User: An asparagine sits where a strand turns into a loop at this site on a Beauveria short-chain dehydrogenase. How does a 63-residue minibinder fit around it?

Target: MASHGRLDVLVNNAGIVVRGEARDAARRIFQTNVIGYISVTEAFLPLLRQAPKPRLVFLSSSLGSLTHASNPESKYYASRATEYRAATAARNMIMNQYWVRLQQEGGGGKFLVHGADPGQVATNLFDTPEQLRARGAAEPEVGGERVASIIRGERDADAGRVCAEYGVVPW

Starting binder: MLDERYPPEDSPNYPLAYAIAKAVVEDGVLEDEDSRILFNIGPNEDILPFILDSDGRVRFVEL

This is the structural model for those sequences.
Amino acid sequence: MASHGRLDVLVNNAGIVVRGEARDAARRIFQTNVIGYISVTEAFLPLLRQAPKPRLVFLSSSLGSLTHASNPESKYYASRATEYRAATAARNMIMNQYWVRLQQEGGGGKFLVHGADPGQVATNLFDTPEQLRARGAAEPEVGGERVASIIRGERDADAGRVCAEYGVVPW
Amino acid sequence: MLDERYPPEDSPNYPLAYAIAKAVVEDGVLEDEDSRILFNIGPNEDILPFILDSDGRVRFVEL
Repeated sequence: MASHGRLDVLVNNAGIVVRGEARDAARRIFQTNVIGYISVTEAFLPLLRQAPKPRLVFLSSSLGSLTHASNPESKYYASRATEYRAATAARNMIMNQYWVRLQQEGGGGKFLVHGADPGQVATNLFDTPEQLRARGAAEPEVGGERVASIIRGERDADAGRVCAEYGVVPW
Repeated sequence: MLDERYPPEDSPNYPLAYAIAKAVVEDGVLEDEDSRILFNIGPNEDILPFILDSDGRVRFVEL
């Protein structure tokens, strides 16, 4: 007997930032922020397929947008957090390709797959919550509501994309 | 409750997962009593994901 019941939604929320030597930082960040998302998704995908309208959500960030990263007018234009940004961009491609794959399977698109940019929120990810608040980060509840809106179905038309407060995050 | 039992340094983004879970329960999104949400909170397989049920109860599970 399955101990988990019916799994309707999988939320990949994990995230770390590693500072230091670039190759070591990249290896450790990719392990959690990219490979870990694949590992958990593949482990639970069979159960998720049993739901009538399954949802797969990858936490993401506008920091992973190449459009933003290369645009001097964007507030995300910066020469920092390269490995975190690279992992986020890789994760966005993986999210999109899960959506494409699952759209092509039998059942014709019952799966909804999204990336979710919660905005800058006061967690322990980059800095302490206090430091993040000092730089204008919102409380986690604000980010939580943004992701919950996707789970409610408010962004169903944007499946396969990364959704943010301002709309769809450009690639 | 759940967040007090989980060290932030092992899962830096955990407060967001907790906030999502709380919002989903408050919104009543899990209307079906059998409906579940699984959260991957990382950073690796040694930190167990958790399942949120329709009653707002949380269970940690093994992969």

Model: That is target N13. The binder's first strand pairs with target V9 to V11 beside it, while its first helix lies against target P140 to R152. All structures and outcomes here are computed predictions, which real binding may not follow. Each mutant is compared with the reference, the best design so far, and mutation positions are always the binder's.

User: Take L to I at position 16, P to M at 43 and L to S at 63. The old residues touch target L59, P118 and G143; T32; and V40 and F44, respectively. Is this favourable?

Model: No, it is predicted to be unfavourable. The isoleucine trades target L59 and G143 for V121, and the other positions lose steady contact. Reduced hydrophobic packing may be the cost.

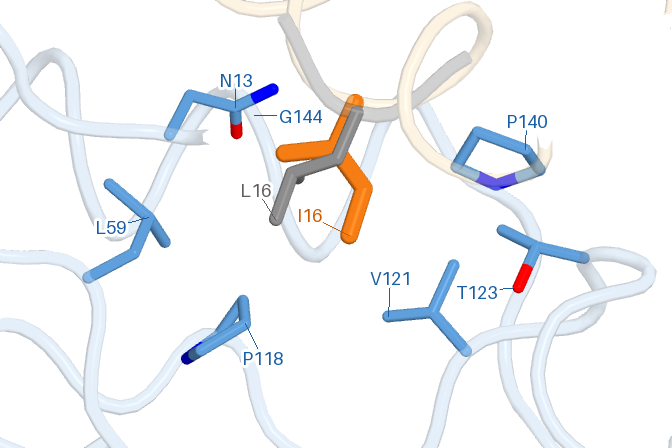
L to I at position 16 near target L59, P118 and V121, with the old side chain gray, the new orange and the target's residues blue. Each close-up shows one of several predicted models, with close polar atoms joined by dashes; some don't hold up in repeat predictions, and the text doesn't count them.

User: Binder V29 rests on target R152, and binder R36 bonds to the backbone around target H4 to V9. After V to L at position 29 and R to K at 36, is binding more or less avid?

Model: Much less, the prediction suggests. The leucine adds target I151, while the lysine loses the bonds to H4 and R6. These modest shifts don't explain so large a drop.

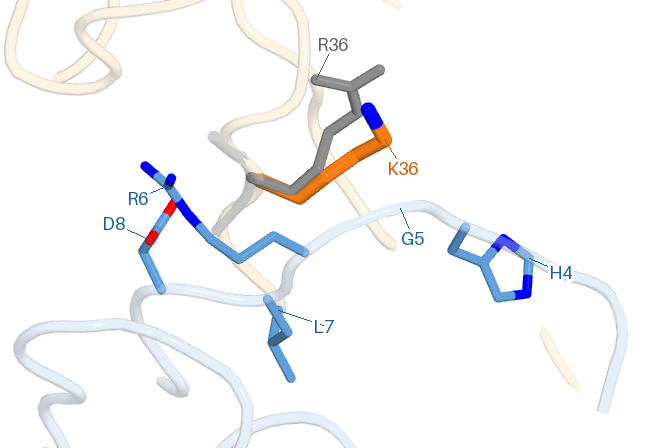
R to K at position 36, with target H4 to D8.

User: Rate R to K at position 36 with F to I at 39, where the phenylalanine lies on target V11.

Model: It hurts predicted binding badly. The isoleucine also meets target N13, and binder D34 and S35 lose their bonds to target R6 and D8. Branching close to the backbone may disturb the strand pairing, though neither mutation is isolated.

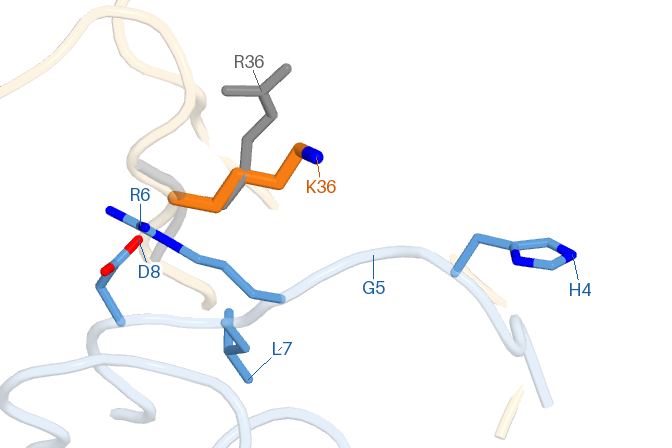
R to K at position 36, with target H4 to D8.

User: Binder V24 touches target A148 and I151. How does binding shift with V to I at position 24 and F to E at 39, over target V11?

Model: It shifts far downward in the prediction. The isoleucine loses target A148. The glutamate bonds to target N13, but its charge probably suits the hydrophobic V11 poorly.

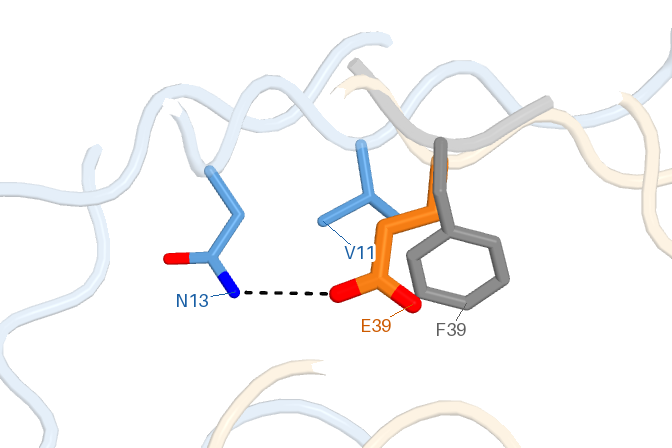
F to E at position 39, with target V11 and N13.

User: Binder N13 bonds to target N13 and T123, F39 covers target V11, and binder R59 grazes target H4. With N to L at position 13, F to K at 39 and R to F at 59, which way does binding move?

Model: Sharply downward, as predicted, with no reliable binding arrangement. A charge beside target V11 is again a suspect, but the mutations can't be separated.

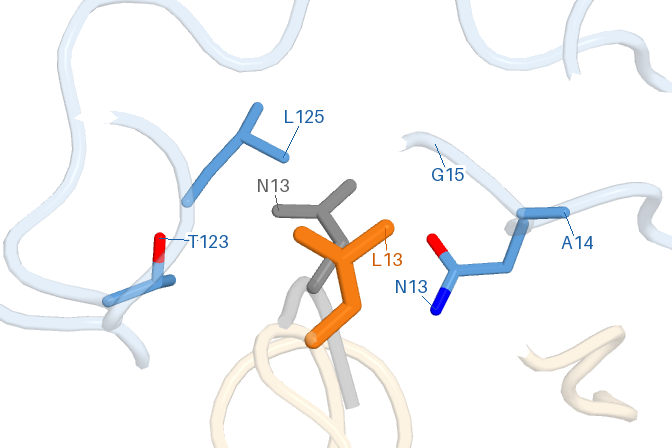
N to L at position 13, with target N13, G15, T123 and L125.

User: Binder P12 nestles against target I16, N124 and L125, and binder R59 skims target H4. How would P to W at position 12 and R to H at 59 change engagement?

Model: They weaken predicted engagement. The tryptophan only brushes target G15, and the histidine makes no lasting contact. This loop may need proline's compact, rigid shape.

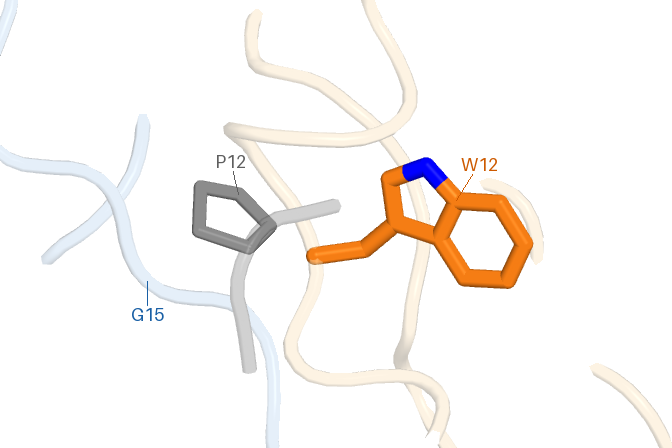
P to W at position 12 near target G15, with the old binder laid onto the new pose.

User: Are P to V at position 8, N to H at 13 and L to K at 16 favourable? The originals contact target N124; N13 and T123; and L59, P118 and G143.

Model: No, they are predicted to be very unfavourable, leaving the binder's placement uncertain. Putting a charge in the hydrophobic pocket around position 16 is one plausible cause.

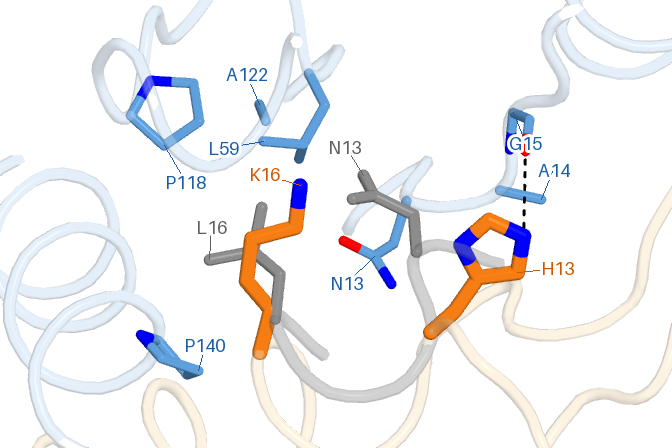
L to K at position 16 and N to H at 13, with target N13, L59 and P118.

User: Binder Y14 grazes target N13, I20 sits on target G144 and V147, and P43 meets target T32. After Y to F at position 14, I to L at 20 and P to F at 43, is binding more or less avid?

Model: Far less, by the prediction. Neither phenylalanine holds a contact. The leucine touches target V11, V147 and A148, while binder L16 leaves target L59, so the helix may sit differently.

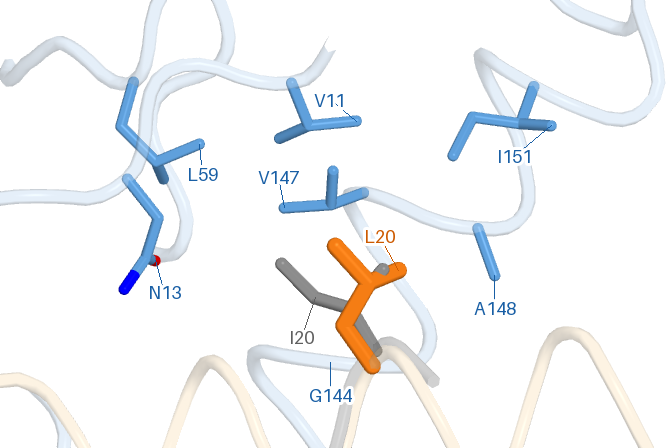
I to L at position 20, with target V11, V147 and A148.

User: Rate S to D at position 35 with P to Q at 43. The serine bonds to target D8, and the proline to target T32 through its backbone.

Model: It hurts, according to the prediction. The aspartate pairs with target R6 but probably repels D8, and neighbouring binder residues lose their bonds to R6. The glutamine loses target T32.

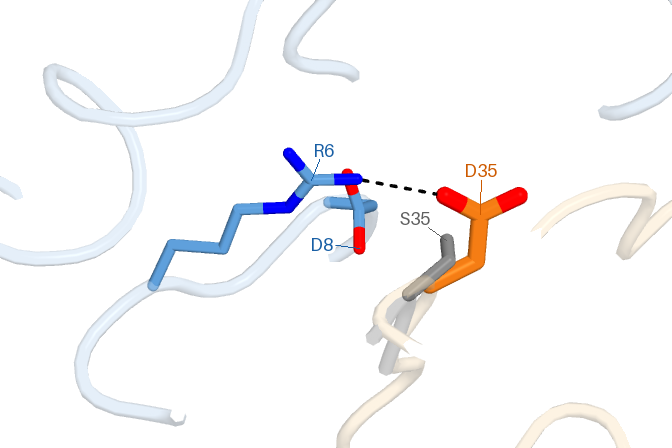
S to D at position 35, with target R6 and D8.

User: How does binding shift with N to L at position 13, I to V at 41 and G to A at 42? The asparagine bonds to target N13 and T123, and the others lightly touch the loop at target A14.

Model: Predicted binding shifts upward, and this mutant becomes the reference. The leucine packs against target G15, T123 and L125, the valine and alanine make only light contact, and binder N40 gains bonds to the target's loop. Snugger packing may explain it, though no mutation earns credit alone.

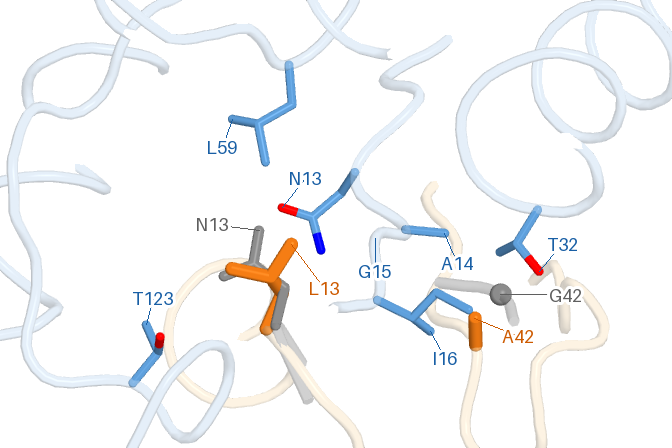
N to L at position 13 and G to A at 42, with target N13, G15, T32 and T123.

User: Binder I47 lies against target A14, G36 and V40, and P49 brushes target F44. If the reference acquires I to Q at position 47 and P to S at 49, where does binding go?

Model: Downward, the prediction says. The glutamine merely skims target S39, and the serine has no stable contact. Uncovering the hydrophobic patch under I47 is the likely cost.

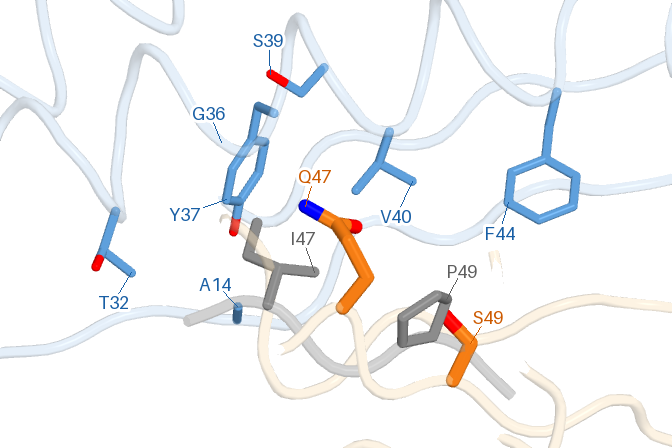
I to Q at position 47 and P to S at 49, with target A14, G36, V40 and F44.

User: Binder I37 touches target V9 and V11, and F39 touches V11. How would I to L at position 37 and F to L at 39 change engagement?

Model: They strengthen predicted engagement, and both carry forward into a new reference. The leucines keep the same partners, and binder R36 gains a backbone bond to target V9. They may let the strands settle together better.

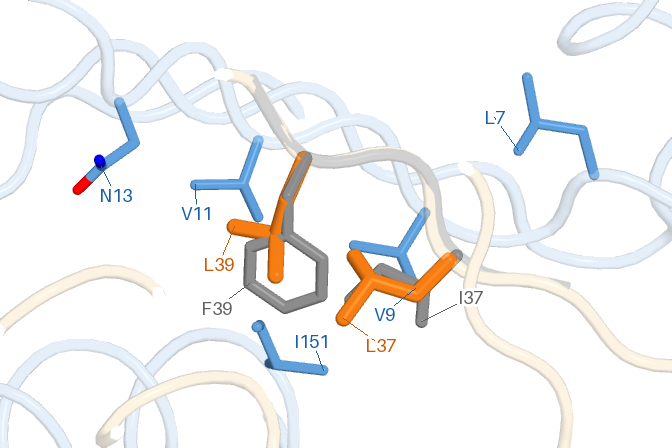
I to L at position 37 and F to L at 39, with target V9 and V11.

User: Are R to K at position 36 and P to N at 49 favourable? The arginine lines target H4 to V9, and the proline now has no steady partner.

Model: They are predicted to be neutral, so the reference stays. The lysine retains backbone bonds to target D8 and V9, and the asparagine reaches target V40. Position 36 seems to work largely through its backbone.

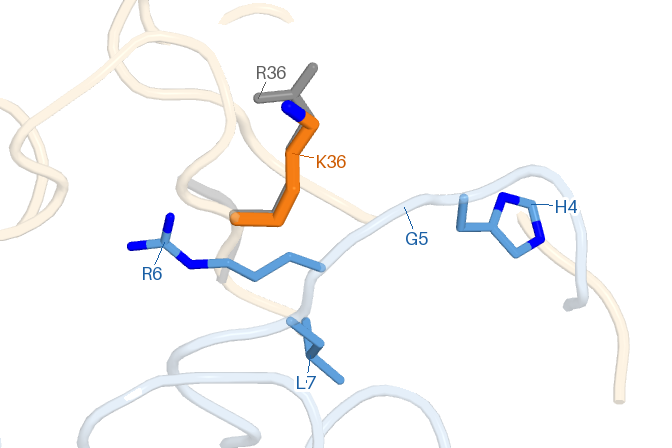
R to K at position 36, with target H4 to L7.

User: Take those two mutations plus L to P at position 63, where the leucine touches target V40. More or less avid?

Model: Apparently neither; predicted binding is about unchanged. The proline moves onto target A43 and F44, perhaps trading one hydrophobic contact for another.

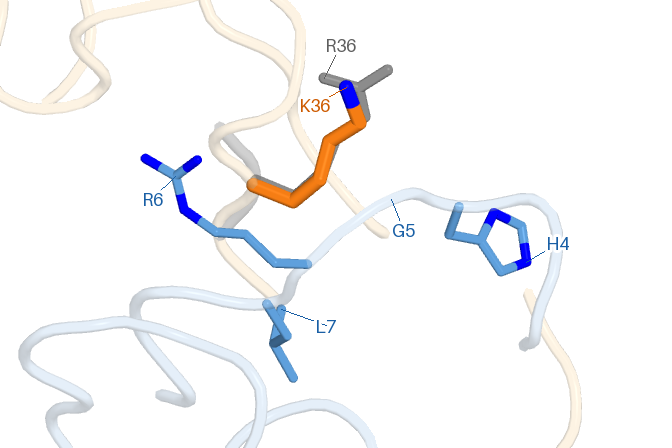
R to K at position 36, with target H4 to L7.

User: Rate D to E at position 34 with P to N at 49. The aspartate's backbone bonds to target R6, and the proline lacks a regular contact.

Model: Neutral, as predicted. The glutamate only grazes target R6, and the asparagine again meets V40. This end of the pairing seems to tolerate some loosening.

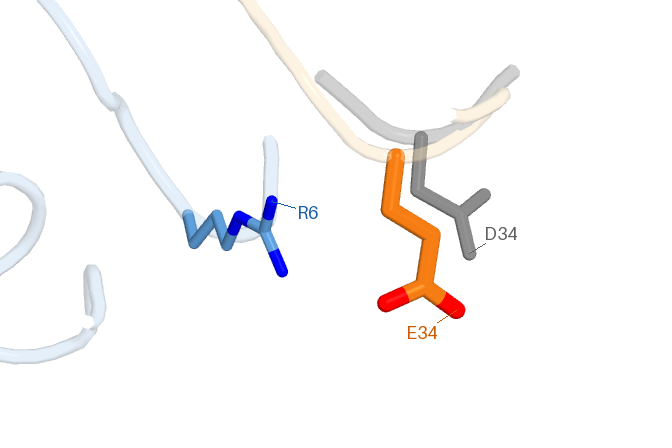
D to E at position 34, with target R6.

User: Binder I20 touches target V147, L38 packs against target L7, L10 and F44, and E45 forms a salt bridge with target R28. How does binding shift with I to D at position 20, L to F at 38 and E to L at 45?

Model: Steeply downward in the prediction, with no dependable placement. A buried charge, a crowded pocket or the missing salt bridge could each contribute.

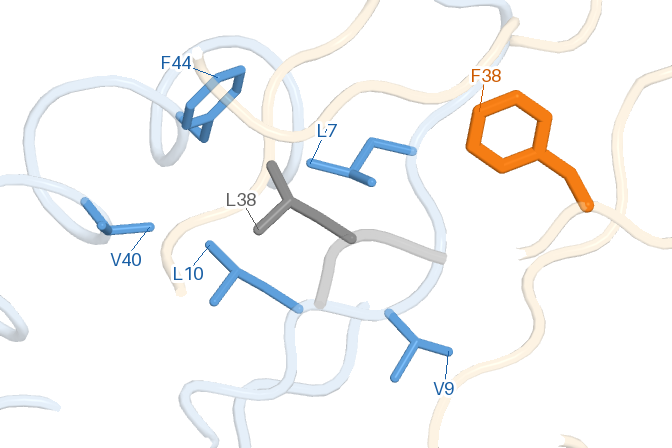
L to F at position 38 near target L7, L10 and F44, with the mutant laid onto the earlier design's pose.

User: Binder A23 skims target G144 and A148, and L39 rests on target V11. With A to K at position 23 and L to I at 39, which way does binding move?

Model: Far downward, the prediction indicates. The lysine pairs with target E145 but approaches the positive R152, and the isoleucine again meets target N13. Either could be responsible.

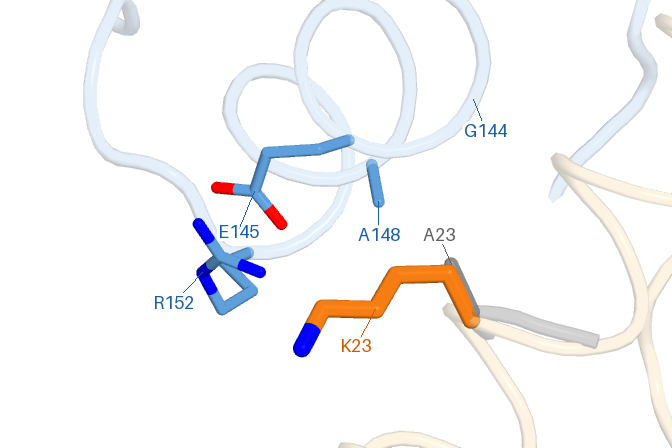
A to K at position 23, with target E145, A148 and R152.

User: How would A to R at position 17, D to E at 27 and N to L at 40 change engagement? The originals graze target N13, pair with R152, and bond to N12 through A14, respectively.

Model: They greatly weaken predicted engagement. The arginine still only grazes, and the glutamate keeps the salt bridge. The leucine loses the bonds to target N12 and A14, which seems the likeliest cause.

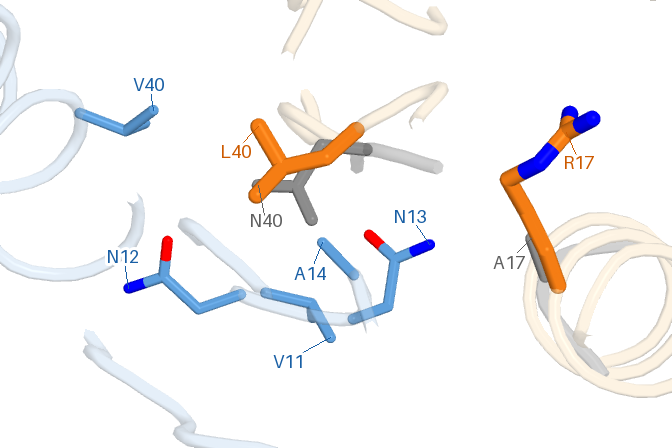
N to L at position 40 and A to R at 17, with target N12, N13 and A14.

User: Are L to I at position 39 and L to P at 63 favourable? The leucines touch target V11 and V40, respectively.

Model: No, they are predicted to be strongly unfavourable. The proline loses steady contact, and the isoleucine reaches target N13. Since that proline is tolerated in another mutant and every mutant with I39 fares badly, the isoleucine's shape is the stronger suspect.

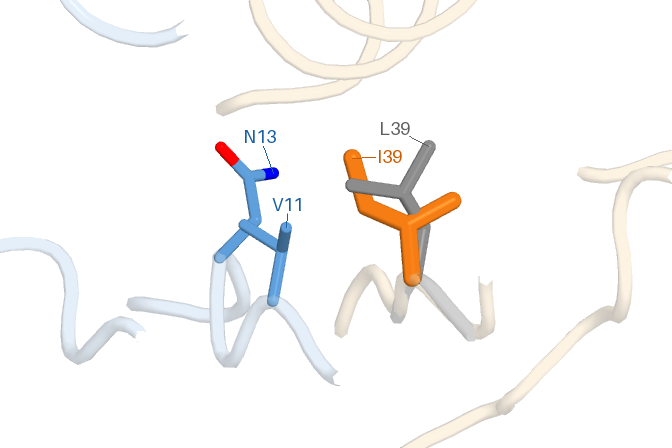
L to I at position 39, with target V11 and N13.

User: Which design is best overall, and what does this target want?

Model: The best carries L13, L37, L39, V41 and A42, and is predicted to bind far better than the start.

Final binder: MLDERYPPEDSPLYPLAYAIAKAVVEDGVLEDEDSRLLLNVAPNEDILPFILDSDGRVRFVEL

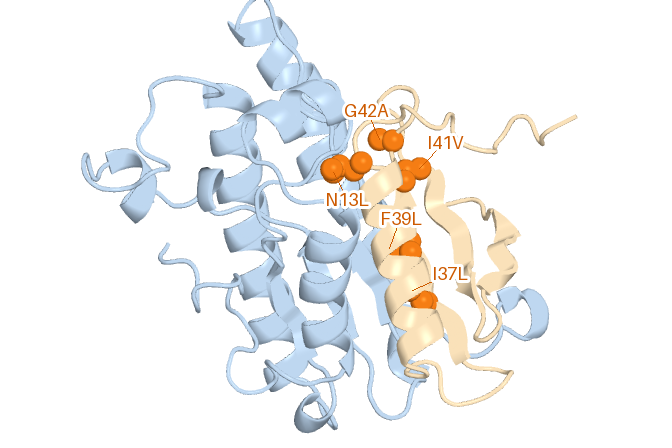
The final complex, with the target pale blue, the binder pale orange and side chains that differ from the start as orange spheres.

The predictions favour a binder strand at positions 36 to 40 paired with the target's, with leucines at 37 to 39 over target V9, L10 and V11, and an asparagine at 40 bonding to target N12 through A14. They favour binder P12 and L13 against target T123 to L125, and hydrophobic side chains at 16, 20 and 47 facing target L59, V147 and V40. At the rim, binder D27, D32 and E45 pair with target R152, R6 and R28.

Most of this evidence comes from combined mutations, but it argues against isoleucine or a charge at 39, charges at 16 or 20, a bulky residue at 12 and an acid at 35 beside target D8.